The target is an ArsR family transcriptional regulator from Pseudomonadota: MTPATHGPTPSEMDGLFAALGDSTRRGVFFALMEKEQSIGELAQPLGITLSGLGQHIRVLEAARLVRTRKVGRERRCAIDPDGLERLETFARLQRTLWRSRFDALRRVVEE

The starting binder is an antibody Fv: VH: EVQLQQSGAELVRPGALVKLSCKASGFDLDDYAIHWVKQRPEQGLEWIGWIYPVDGSTIYDPRFRGKASITADTSSNTAYLQLSSLTSEDAAVYYCATDIGYDDDDKDYWGQGTTLTVSA VL: DIQMTQSPSSLFASLGGKVTITCKASQDISNFLAWFQHKPGKGPRLLIHYASTLQPGIPSRFSGSGSGRDYSFSISNLEPEDIATYYCLQDYKLVTFGGGTKLEIK

This is the structural model for those sequences.
Amino acid sequence: MTPATHGPTPSEMDGLFAALGDSTRRGVFFALMEKEQSIGELAQPLGITLSGLGQHIRVLEAARLVRTRKVGRERRCAIDPDGLERLETFARLQRTLWRSRFDALRRVVEE
Amino acid sequence: EVQLQQSGAELVRPGALVKLSCKASGFDLDDYAIHWVKQRPEQGLEWIGWIYPVDGSTIYDPRFRGKASITADTSSNTAYLQLSSLTSEDAAVYYCATDIGYDDDDKDYWGQGTTLTVSA
Amino acid sequence: DIQMTQSPSSLFASLGGKVTITCKASQDISNFLAWFQHKPGKGPRLLIHYASTLQPGIPSRFSGSGSGRDYSFSISNLEPEDIATYYCLQDYKLVTFGGGTKLEIK
């Protein structure tokens, strides 16, 4: 599988920010950064219902920030490395654009 | 037929302990979290807590810690609510209900309710 | 602890009419709000979850809307079977019910 070489589309970025703009979903994301877990294992320390957590997981999964799979009767959740890579790429591209505008201004001032 | 069948009405004395049951029929309790809800006529509905029978984990509303104990027996497909040190404030109708999470088929199941009366 | 303020506590309405019930959360609950119908002698019935998603088998004359802290529930074309008490519920953190709204037909 070829690594991504382009930044996320505007629609993909909207999904990423919407998914991580909620403190509970960030809590879920950080918990999964530590280890793969079942939905039950995630819900207990977060103090939320399985139904509520399920809704959060669907949002994170749609944004490709987490992956799930069914193992027997359990739904297990893990970090999707693609989500982390897209966040890094976005930040890197914005920094590059910001530097290029800064460099263009510097050249005008020095001339 | 898919349903949650709750145990019958209870009449108990103050200071006593009671254990209410909620039996699943037509589905496996292990696939769900089970909630308990208290209803008093003037007070509306109050959430007590839930249990995930697969691993026995529980969460309680802080107001019910020390009052309520939720357990489950997966071999009998039954969840239980135990209430201790009963007072007149515990007299209520108690409901159990399912919570399926991510793999939810879009329907909650509720028991019919168990009426608990506490008399001097 | 998230508090839910449900209004009004009781309603009188005419058959075929429309009613609207509101719930206000003490904090943003991100659409983690459900609406339940409760009739005496029966367990509650889920009508709407995630603020606006109608449960299967529930008539389309029931609807929900809102976001953030402010949510609304409406019944149009009221029928006699709609006489019940209605509750909102948040499950963003733990579970909290609104105080309930008793709907009666006059």
């Amino acid at each position: 599988m070829t690594p991504a070489t382009h930044g996320p589309t505007p629609s993909e970025m909207d999904g990423l920010f919407a998914a991580l703009g909620d403190s509970t979903r960030r809590g879920v994301f950080f918990a999964l950064m530590e280890k793969e877990q079942s939905i039950g294992e995630l819900a207990q320390p977060l103090g939320i219902t399985l139904s509520g957590l399920g809704q959060h997981i669907r949002v994170l999964e749609a944004a490709r920030l987490v992956r799930t799979r069914k193992v027997g009767r359990e739904r297990r959740c893990a970090i999707d490395p693609d989500g982390l890579e897209r966040l890094e790429t976005f930040a890197r591209l914005q920094r590059t654009l910001w530097r290029s505008r800064f460099d263009a201004l510097r050249r005008v001032v020095e001339e | 037929e898919v349903q949650l069948q709750q145990s019958g009405a209870e009449l108990v004395r103050p200071g006593a302990l009671v254990k209410l049951s909620c039996k699943a029929s037509g589905f496996d309790l292990d696939d769900y979290a089970i909630h308990w809800v208290k209803q008093r006529p003037e007070q509306g509905l109050e959430w007590i807590g839930w249990i995930y029978p697969v691993d026995g984990s529980t969460i309680y509303d802080p107001r019910f810690r020390g009052k309520a104990s939720i357990t489950a027996d997966t071999s009998s497909n039954t969840a239980y609510l135990q209430l201790s040190s009963l007072t007149s404030e515990d007299a209520a109708v108690y409901y159990c209900a399912t919570d399926i999470g991510y793999d939810d088929d879009d329907k909650d199941y509720w028991g019919q309710g168990t009426t608990l009366t506490v008399s001097a | 602890d998230i508090q839910m303020t449900q209004s009004p506590s009781s309603l009188f309405a005419s058959l075929g009419g429309k009613v609207t019930i509101t719930c206000k959360a003490s904090q943003d609950i991100s659409n983690f709000l459900a609406w339940f119908q409760h009739k005496p002698g029966k367990g509650p019935r889920l009508l709407i979850h995630y603020a606006s998603t109608l449960q299967p088998g529930i008539p389309s004359r029931f609807s929900g809307s809102g976001s953030g802290r402010d949510y609304s529930f409406s019944i149009s074309n009221l029928e006699p079977e709609d006489i019940a008490t209605y509750y909102c519920l948040q499950d963003y953190k733990l579970v909290t019910f609104g105080g309930g709204t008793k709907l009666e037909i006059k």

The site lies mainly between target residues I39 and E61, where helical stretches flank a short loop, G47 to T49. Nearby are the strand residues T68, K70 and R75, and D22 in another loop. Antibody residues carry H: for the heavy chain or L: for the light chain and are numbered sequentially along each; residues without a prefix belong to the target.

However plausible they look, all structures and binding effects here are computed, not measured. We begin with an Fv that the modelling cannot place on the target with confidence, and compare each mutant with the best design so far.

## Mutant 1: H:Y102K

What is the expected affinity change for H:Y102K?

Prediction: A decrease. This CDR-H3 mutation trades a broad aromatic ring for a flexible, positively charged chain. Neither version has a reliable binding pose, so contacts cannot explain the loss. The tyrosine stays.

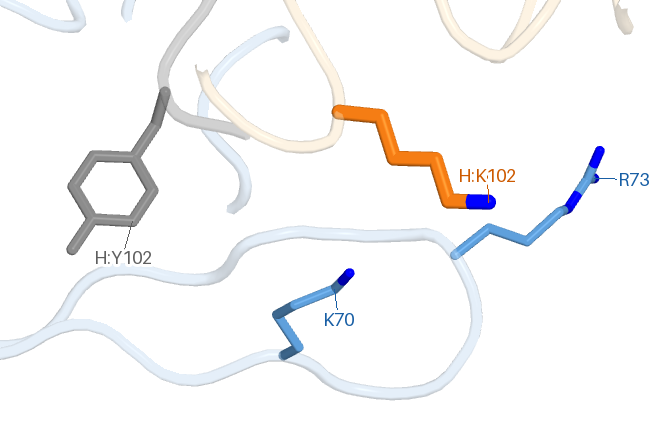
H:Y102K near target K70 and R73, with the old binder laid onto the new pose; in all close-ups the old side chain is gray, the new one orange and the target's residues blue. These views use one predicted model apiece and draw its polar contacts as dashes; the text goes by what most predictions agree on, which may be fewer bonds.

## Mutant 2: L:D91L

Is the predicted effect of L:D91L enhancing, neutral or detrimental?

Prediction: Detrimental. Leucine removes a charge and a hydrogen-bond acceptor from CDR-L3. That polarity may matter, but the complex is too uncertain to identify a partner for it. We keep the aspartate.

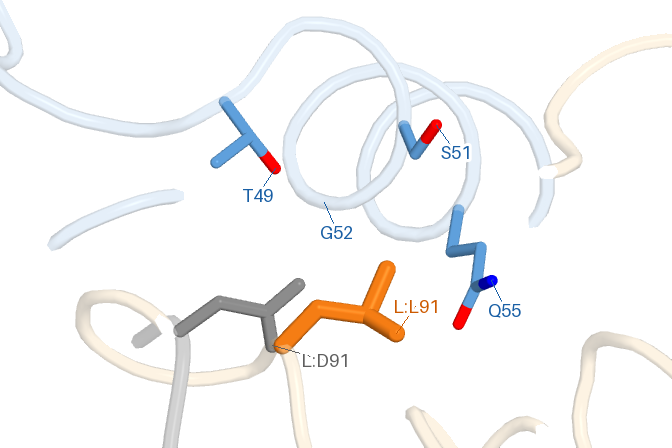
L:D91L with target T49, S51, G52 and Q55.

## Mutant 3: L:Y92G

Is L:Y92G expected to make a weaker binder?

Prediction: Yes, weaker. Glycine strips the side chain from this CDR-L3 position and loosens the backbone. Either could be costly, though with no settled pose we cannot tell which. The mutation is dropped.

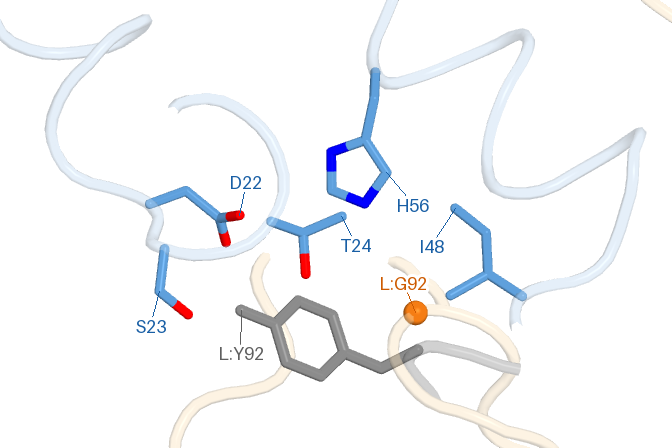
L:Y92G with target D22, S23, T24, I48 and H56.

## Mutant 4: L:K93S

How would L:K93S change the modelled interaction?

Prediction: It would weaken it. A long, positive side chain in CDR-L3 becomes short and neutral. The placement remains uncertain and offers no explanation, and the starting Fv is still the best design so far.

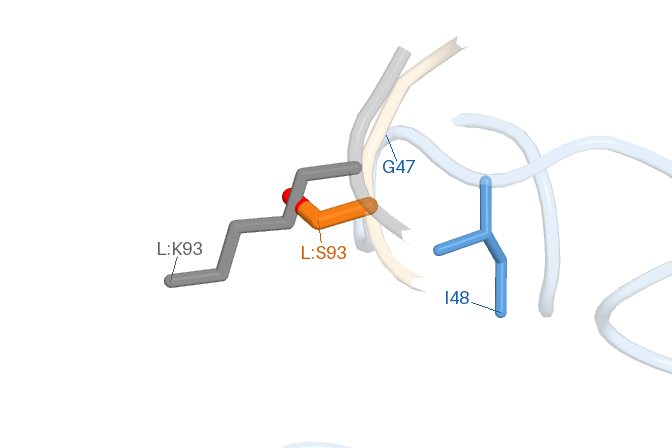
L:K93S with target G47 and I48.

## Mutant 5: H:S57R

What should happen to the computed affinity with H:S57R?

Prediction: It increases. The Fv now takes a credible pose, in which the new CDR-H2 arginine lies against Q44 and P45 and hydrogen-bonds to the Q44 backbone. Backbone carbonyls near the end of a helix often have room for a donor, and arginine probably reaches where serine could not. H:S57R is carried forward.

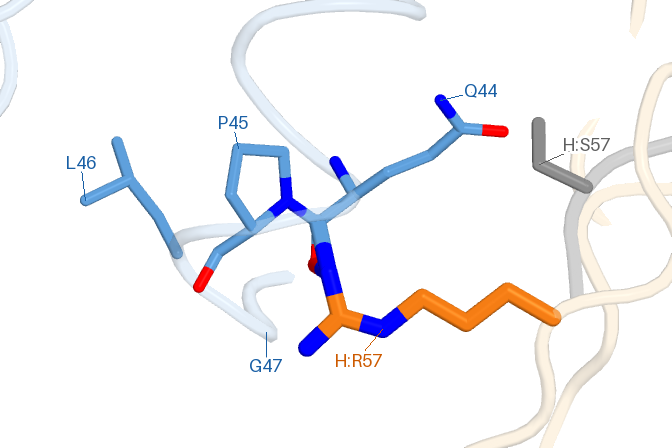
H:S57R with target Q44, P45, L46 and G47.

## Mutant 6: L:Y50H

How is L:Y50H expected to rate: enhancing, neutral or detrimental?

Prediction: Detrimental. In the best design so far, this CDR-L2 tyrosine rests against Q55. With the smaller, more polar histidine ring, the pose becomes uncertain again, suggesting that this design relies on the tyrosine's support. We keep it.

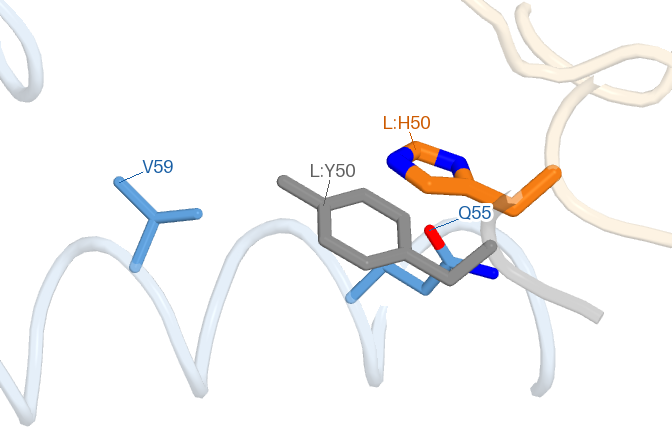
L:Y50H with target Q55 and V59.

## Mutant 7: L:Y50S

Does L:Y50S weaken predicted binding?

Prediction: Yes, greatly. Serine retains a hydroxyl but has no ring to lay against Q55, and no dependable pose emerges. Together with the histidine result, this suggests that a large side chain helps here, at least in the present design. The tyrosine stays again.

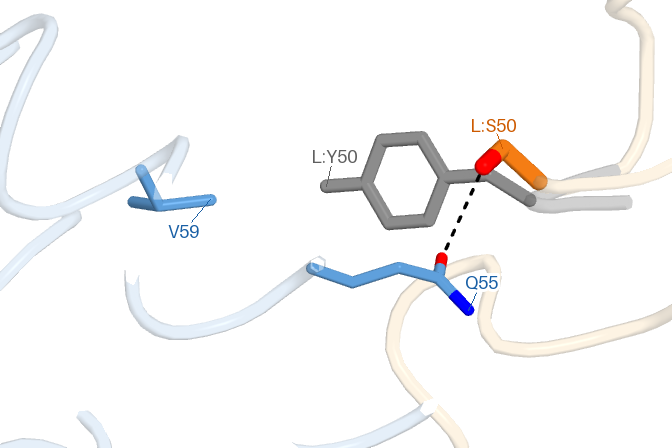
L:Y50S with target Q55 and V59.

## Mutant 8: H:D99N

What would H:D99N do to the predicted interaction?

Prediction: It would weaken it sharply. This CDR-H3 aspartate nestles against T49, L50 and S51 and hydrogen-bonds to the backbone of L50 and S51. These sit at the start of a helix, where exposed NH groups suit a negative carboxylate. Asparagine is almost the same shape but neutral, and the pose is no longer trustworthy, so charge and acceptor capacity probably matter. The aspartate is retained.

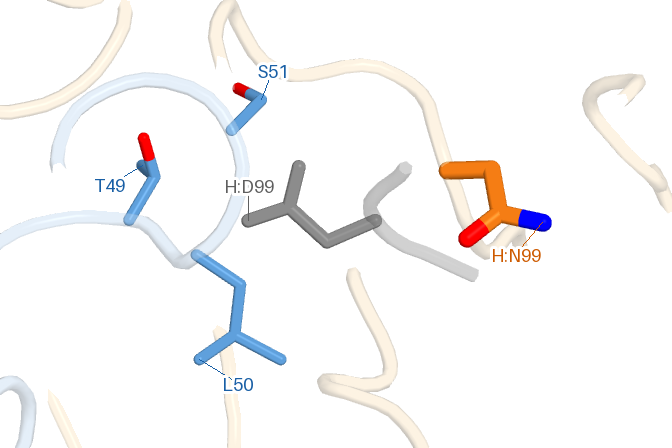
H:D99N with target T49, L50 and S51, the mutant laid onto the earlier design's pose.

## Mutant 9: H:Y52F

What affinity change is expected from H:Y52F?

Prediction: A large decrease. The CDR-H2 tyrosine presses against A43, Q44 and L50 and hydrogen-bonds to the backbone of A43 and I48. Phenylalanine lacks only the hydroxyl, yet the Fv can no longer be placed reliably. That points to the hydroxyl as an anchor, and we keep it.

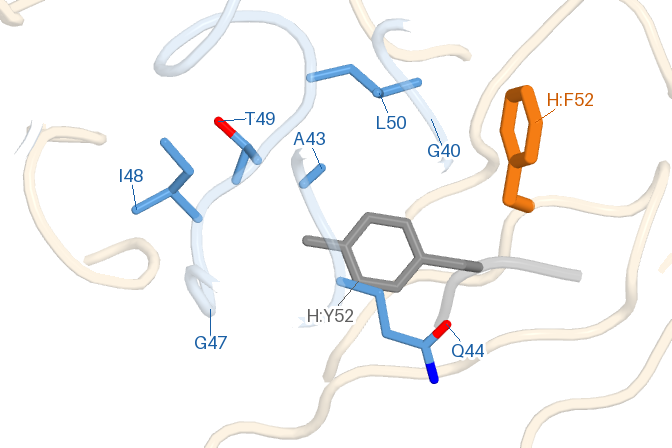
H:Y52F with target A43, Q44, I48, L50 and their neighbours.

## Mutant 10: H:Y102I

In the model, is H:Y102I enhancing, neutral or detrimental?

Prediction: Strongly detrimental. With a pose in hand, we can see H:Y102 sitting among I39, G54, I57, R58 and R75. It hydrogen-bonds to E61 and, through its backbone, to R58. Isoleucine is hydrophobic but shorter, branched and unable to make the E61 bond, and the pose loses definition. Since lysine also fared worse, this patch seems to prefer a flat ring with a polar tip. The tyrosine stays.

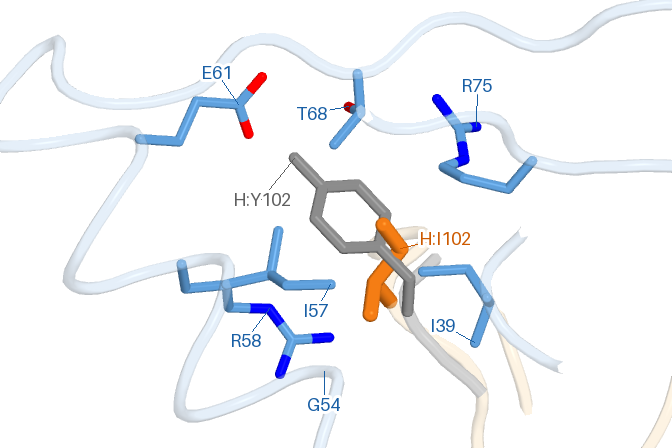
H:Y102I with target I39, G54, I57, R58, E61, T68 and R75.

## Mutant 11: H:D55K

Would H:D55K be expected to give a weaker binder?

Prediction: No, a stronger one. The CDR-H2 aspartate hydrogen-bonds to Q44, whereas the lysine only grazes it. The contacts do not explain the gain, although the charge reversal may have longer-range effects. H:D55K joins H:S57R in the best design so far.

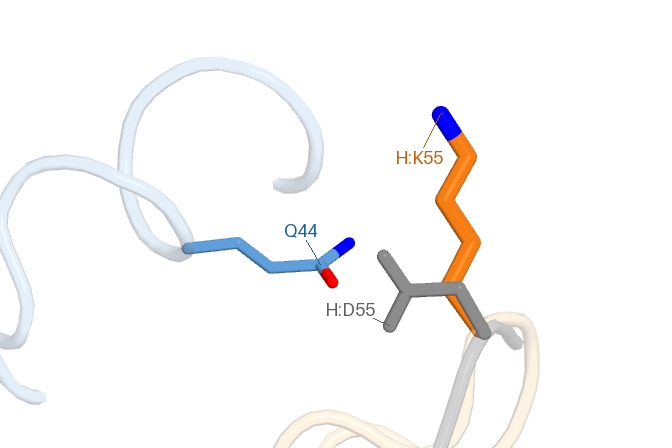
H:D55K with target Q44.

## Mutant 12: H:Y52S

How would H:Y52S alter the computed interaction?

Prediction: It would weaken it severely. Here the tyrosine still lies against A43, Q44 and L50 and bonds to the I48 backbone. Serine offers a hydroxyl on a much shorter side chain, and no convincing pose remains. With the phenylalanine result, this implies that the position needs both the hydroxyl and a ring to hold it in place. H:Y52 is kept.

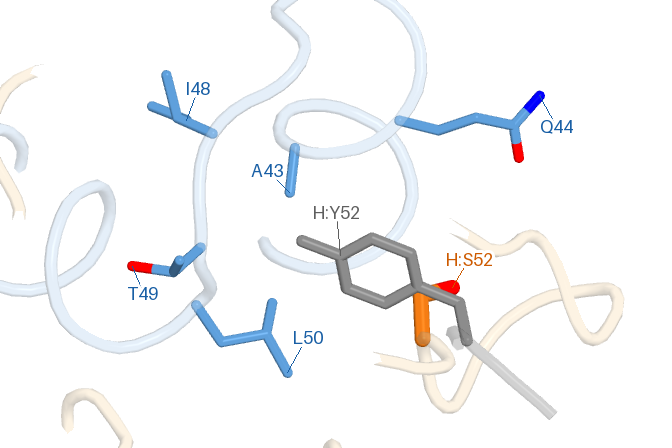
H:Y52S with target A43, Q44, I48, T49 and L50.

## Mutant 13: H:I100H

Which way is affinity expected to move with H:I100H?

Prediction: Up. The CDR-H3 isoleucine hardly meets S51, while histidine settles against it and forms a backbone-to-backbone hydrogen bond. That bond does not use the ring, so histidine may help by letting the loop sit closer.

Elsewhere, H:K55 gains a hydrogen bond from its backbone to Q44, but H:D99 loses its bond to the S51 backbone and H:D104 loses a salt bridge with R58. The trade is favorable overall, and H:I100H is carried forward.

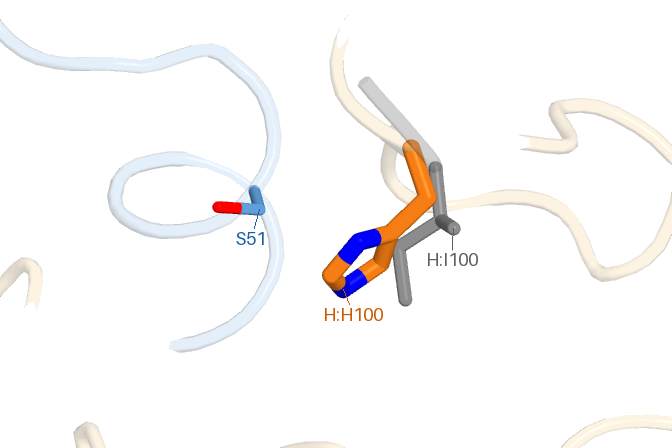
H:I100H with target S51.

## Mutant 14: H:W50F

Should we expect H:W50F to be enhancing, neutral or detrimental?

Prediction: Enhancing. The CDR-H2 tryptophan contacts I48 and T49, and phenylalanine keeps both while adding G47. H:I59 also meets G47, H:Y52 gains a hydrogen bond to the L50 backbone, and H:D99 recovers its bond to S51, though H:K55 no longer rests on Q44. The smaller ring probably lets the target's loop seat more snugly. We adopt H:W50F.

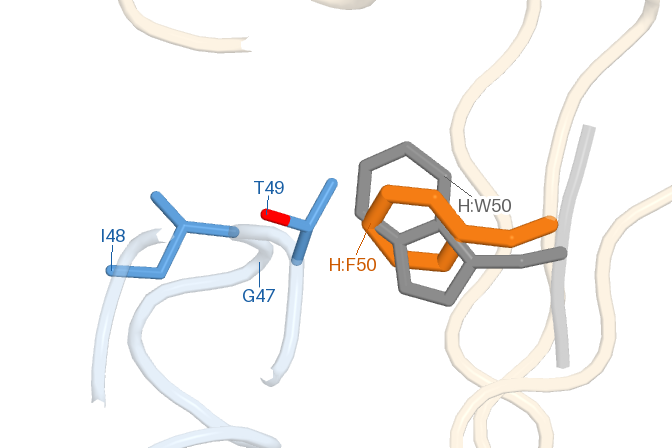
H:W50F with target G47, I48 and T49.

## Mutant 15: L:Y50S

In this updated design, does L:Y50S make a weaker predicted binder?

Prediction: No, about an equivalent one. Serine replaces the ring's packing on Q55 with a hydrogen bond. L:D91 gains a bond to Q55 and loses its bond to T49, and L:Y92 now touches H56. H:Y52 swaps its bond to L50 for packing, and H:F50 loses G47.

The same mutation was very costly before H:D55K/H:I100H/H:W50F. Perhaps the heavy chain now holds the pose well enough to tolerate it, though we cannot credit any one of those mutations. With nothing gained overall, the tyrosine stays.

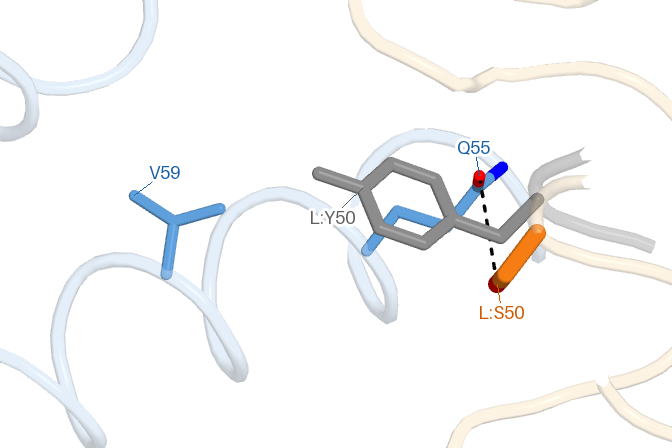
L:Y50S in the updated design, with target Q55 and V59.

## Mutant 16: H:I59M

How would H:I59M affect the modelled interaction?

Prediction: It likely wouldn't change it. Both hydrophobic side chains lie against G47 from CDR-H2, and a glycine offers little extra surface for methionine to use. L:Y92 picks up packing on D22, without a clear benefit. We keep the isoleucine.

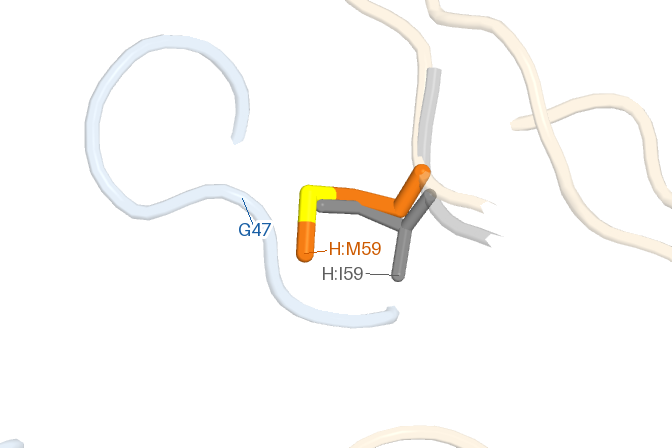
H:I59M with target G47.

## What this target wants

The best design overall is mutant 14, carrying H:W50F/H:D55K/H:S57R/H:I100H: VH: EVQLQQSGAELVRPGALVKLSCKASGFDLDDYAIHWVKQRPEQGLEWIGFIYPVKGRTIYDPRFRGKASITADTSSNTAYLQLSSLTSEDAAVYYCATDHGYDDDDKDYWGQGTTLTVSA VL: DIQMTQSPSSLFASLGGKVTITCKASQDISNFLAWFQHKPGKGPRLLIHYASTLQPGIPSRFSGSGSGRDYSFSISNLEPEDIATYYCLQDYKLVTFGGGTKLEIK

It is predicted to bind far better than the starting Fv, though confidence in its interface is only moderate.

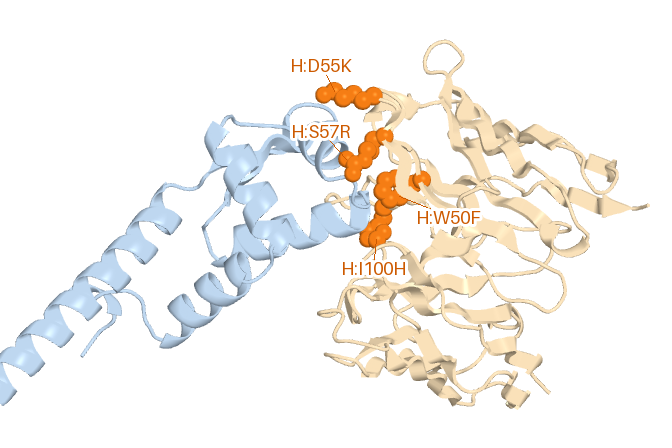
The final complex, with the target pale blue, the binder pale orange and side chains that differ from the start shown as orange spheres.

The predictions favor a binder that grips the target's exposed backbone from Q44 to S51. That means a carboxylate at H:99 for the helix start at L50 and S51, a tyrosine at H:52 for I48 and L50, and a long donor, arginine, at H:57, which ends up bonding to P45. Around these, they prefer phenylalanine to tryptophan at H:50 and histidine to isoleucine at H:100. Either isoleucine or methionine serves at H:59, and lysine is favored at H:55 for reasons the contacts leave open.

The other anchor is H:Y102, with its ring among I39, G54, I57 and R58 and its hydroxyl toward E61. Nearby, H:D103 forms salt bridges with K70 and R75, and H:D105 with K70, though neither aspartate was varied. On the light chain, the predictions favor keeping L:D91 for T49, S51 and G52, L:Y92 for D22, and L:K93, all tested only before a pose emerged. The need for tyrosine at L:50 depends on the rest of the design.

Above all, the predictions argue against neutralizing H:D99 or giving up the tyrosines at H:52 and H:102. Even near-matches, such as asparagine at H:99 or phenylalanine at H:52, come at a large computed cost.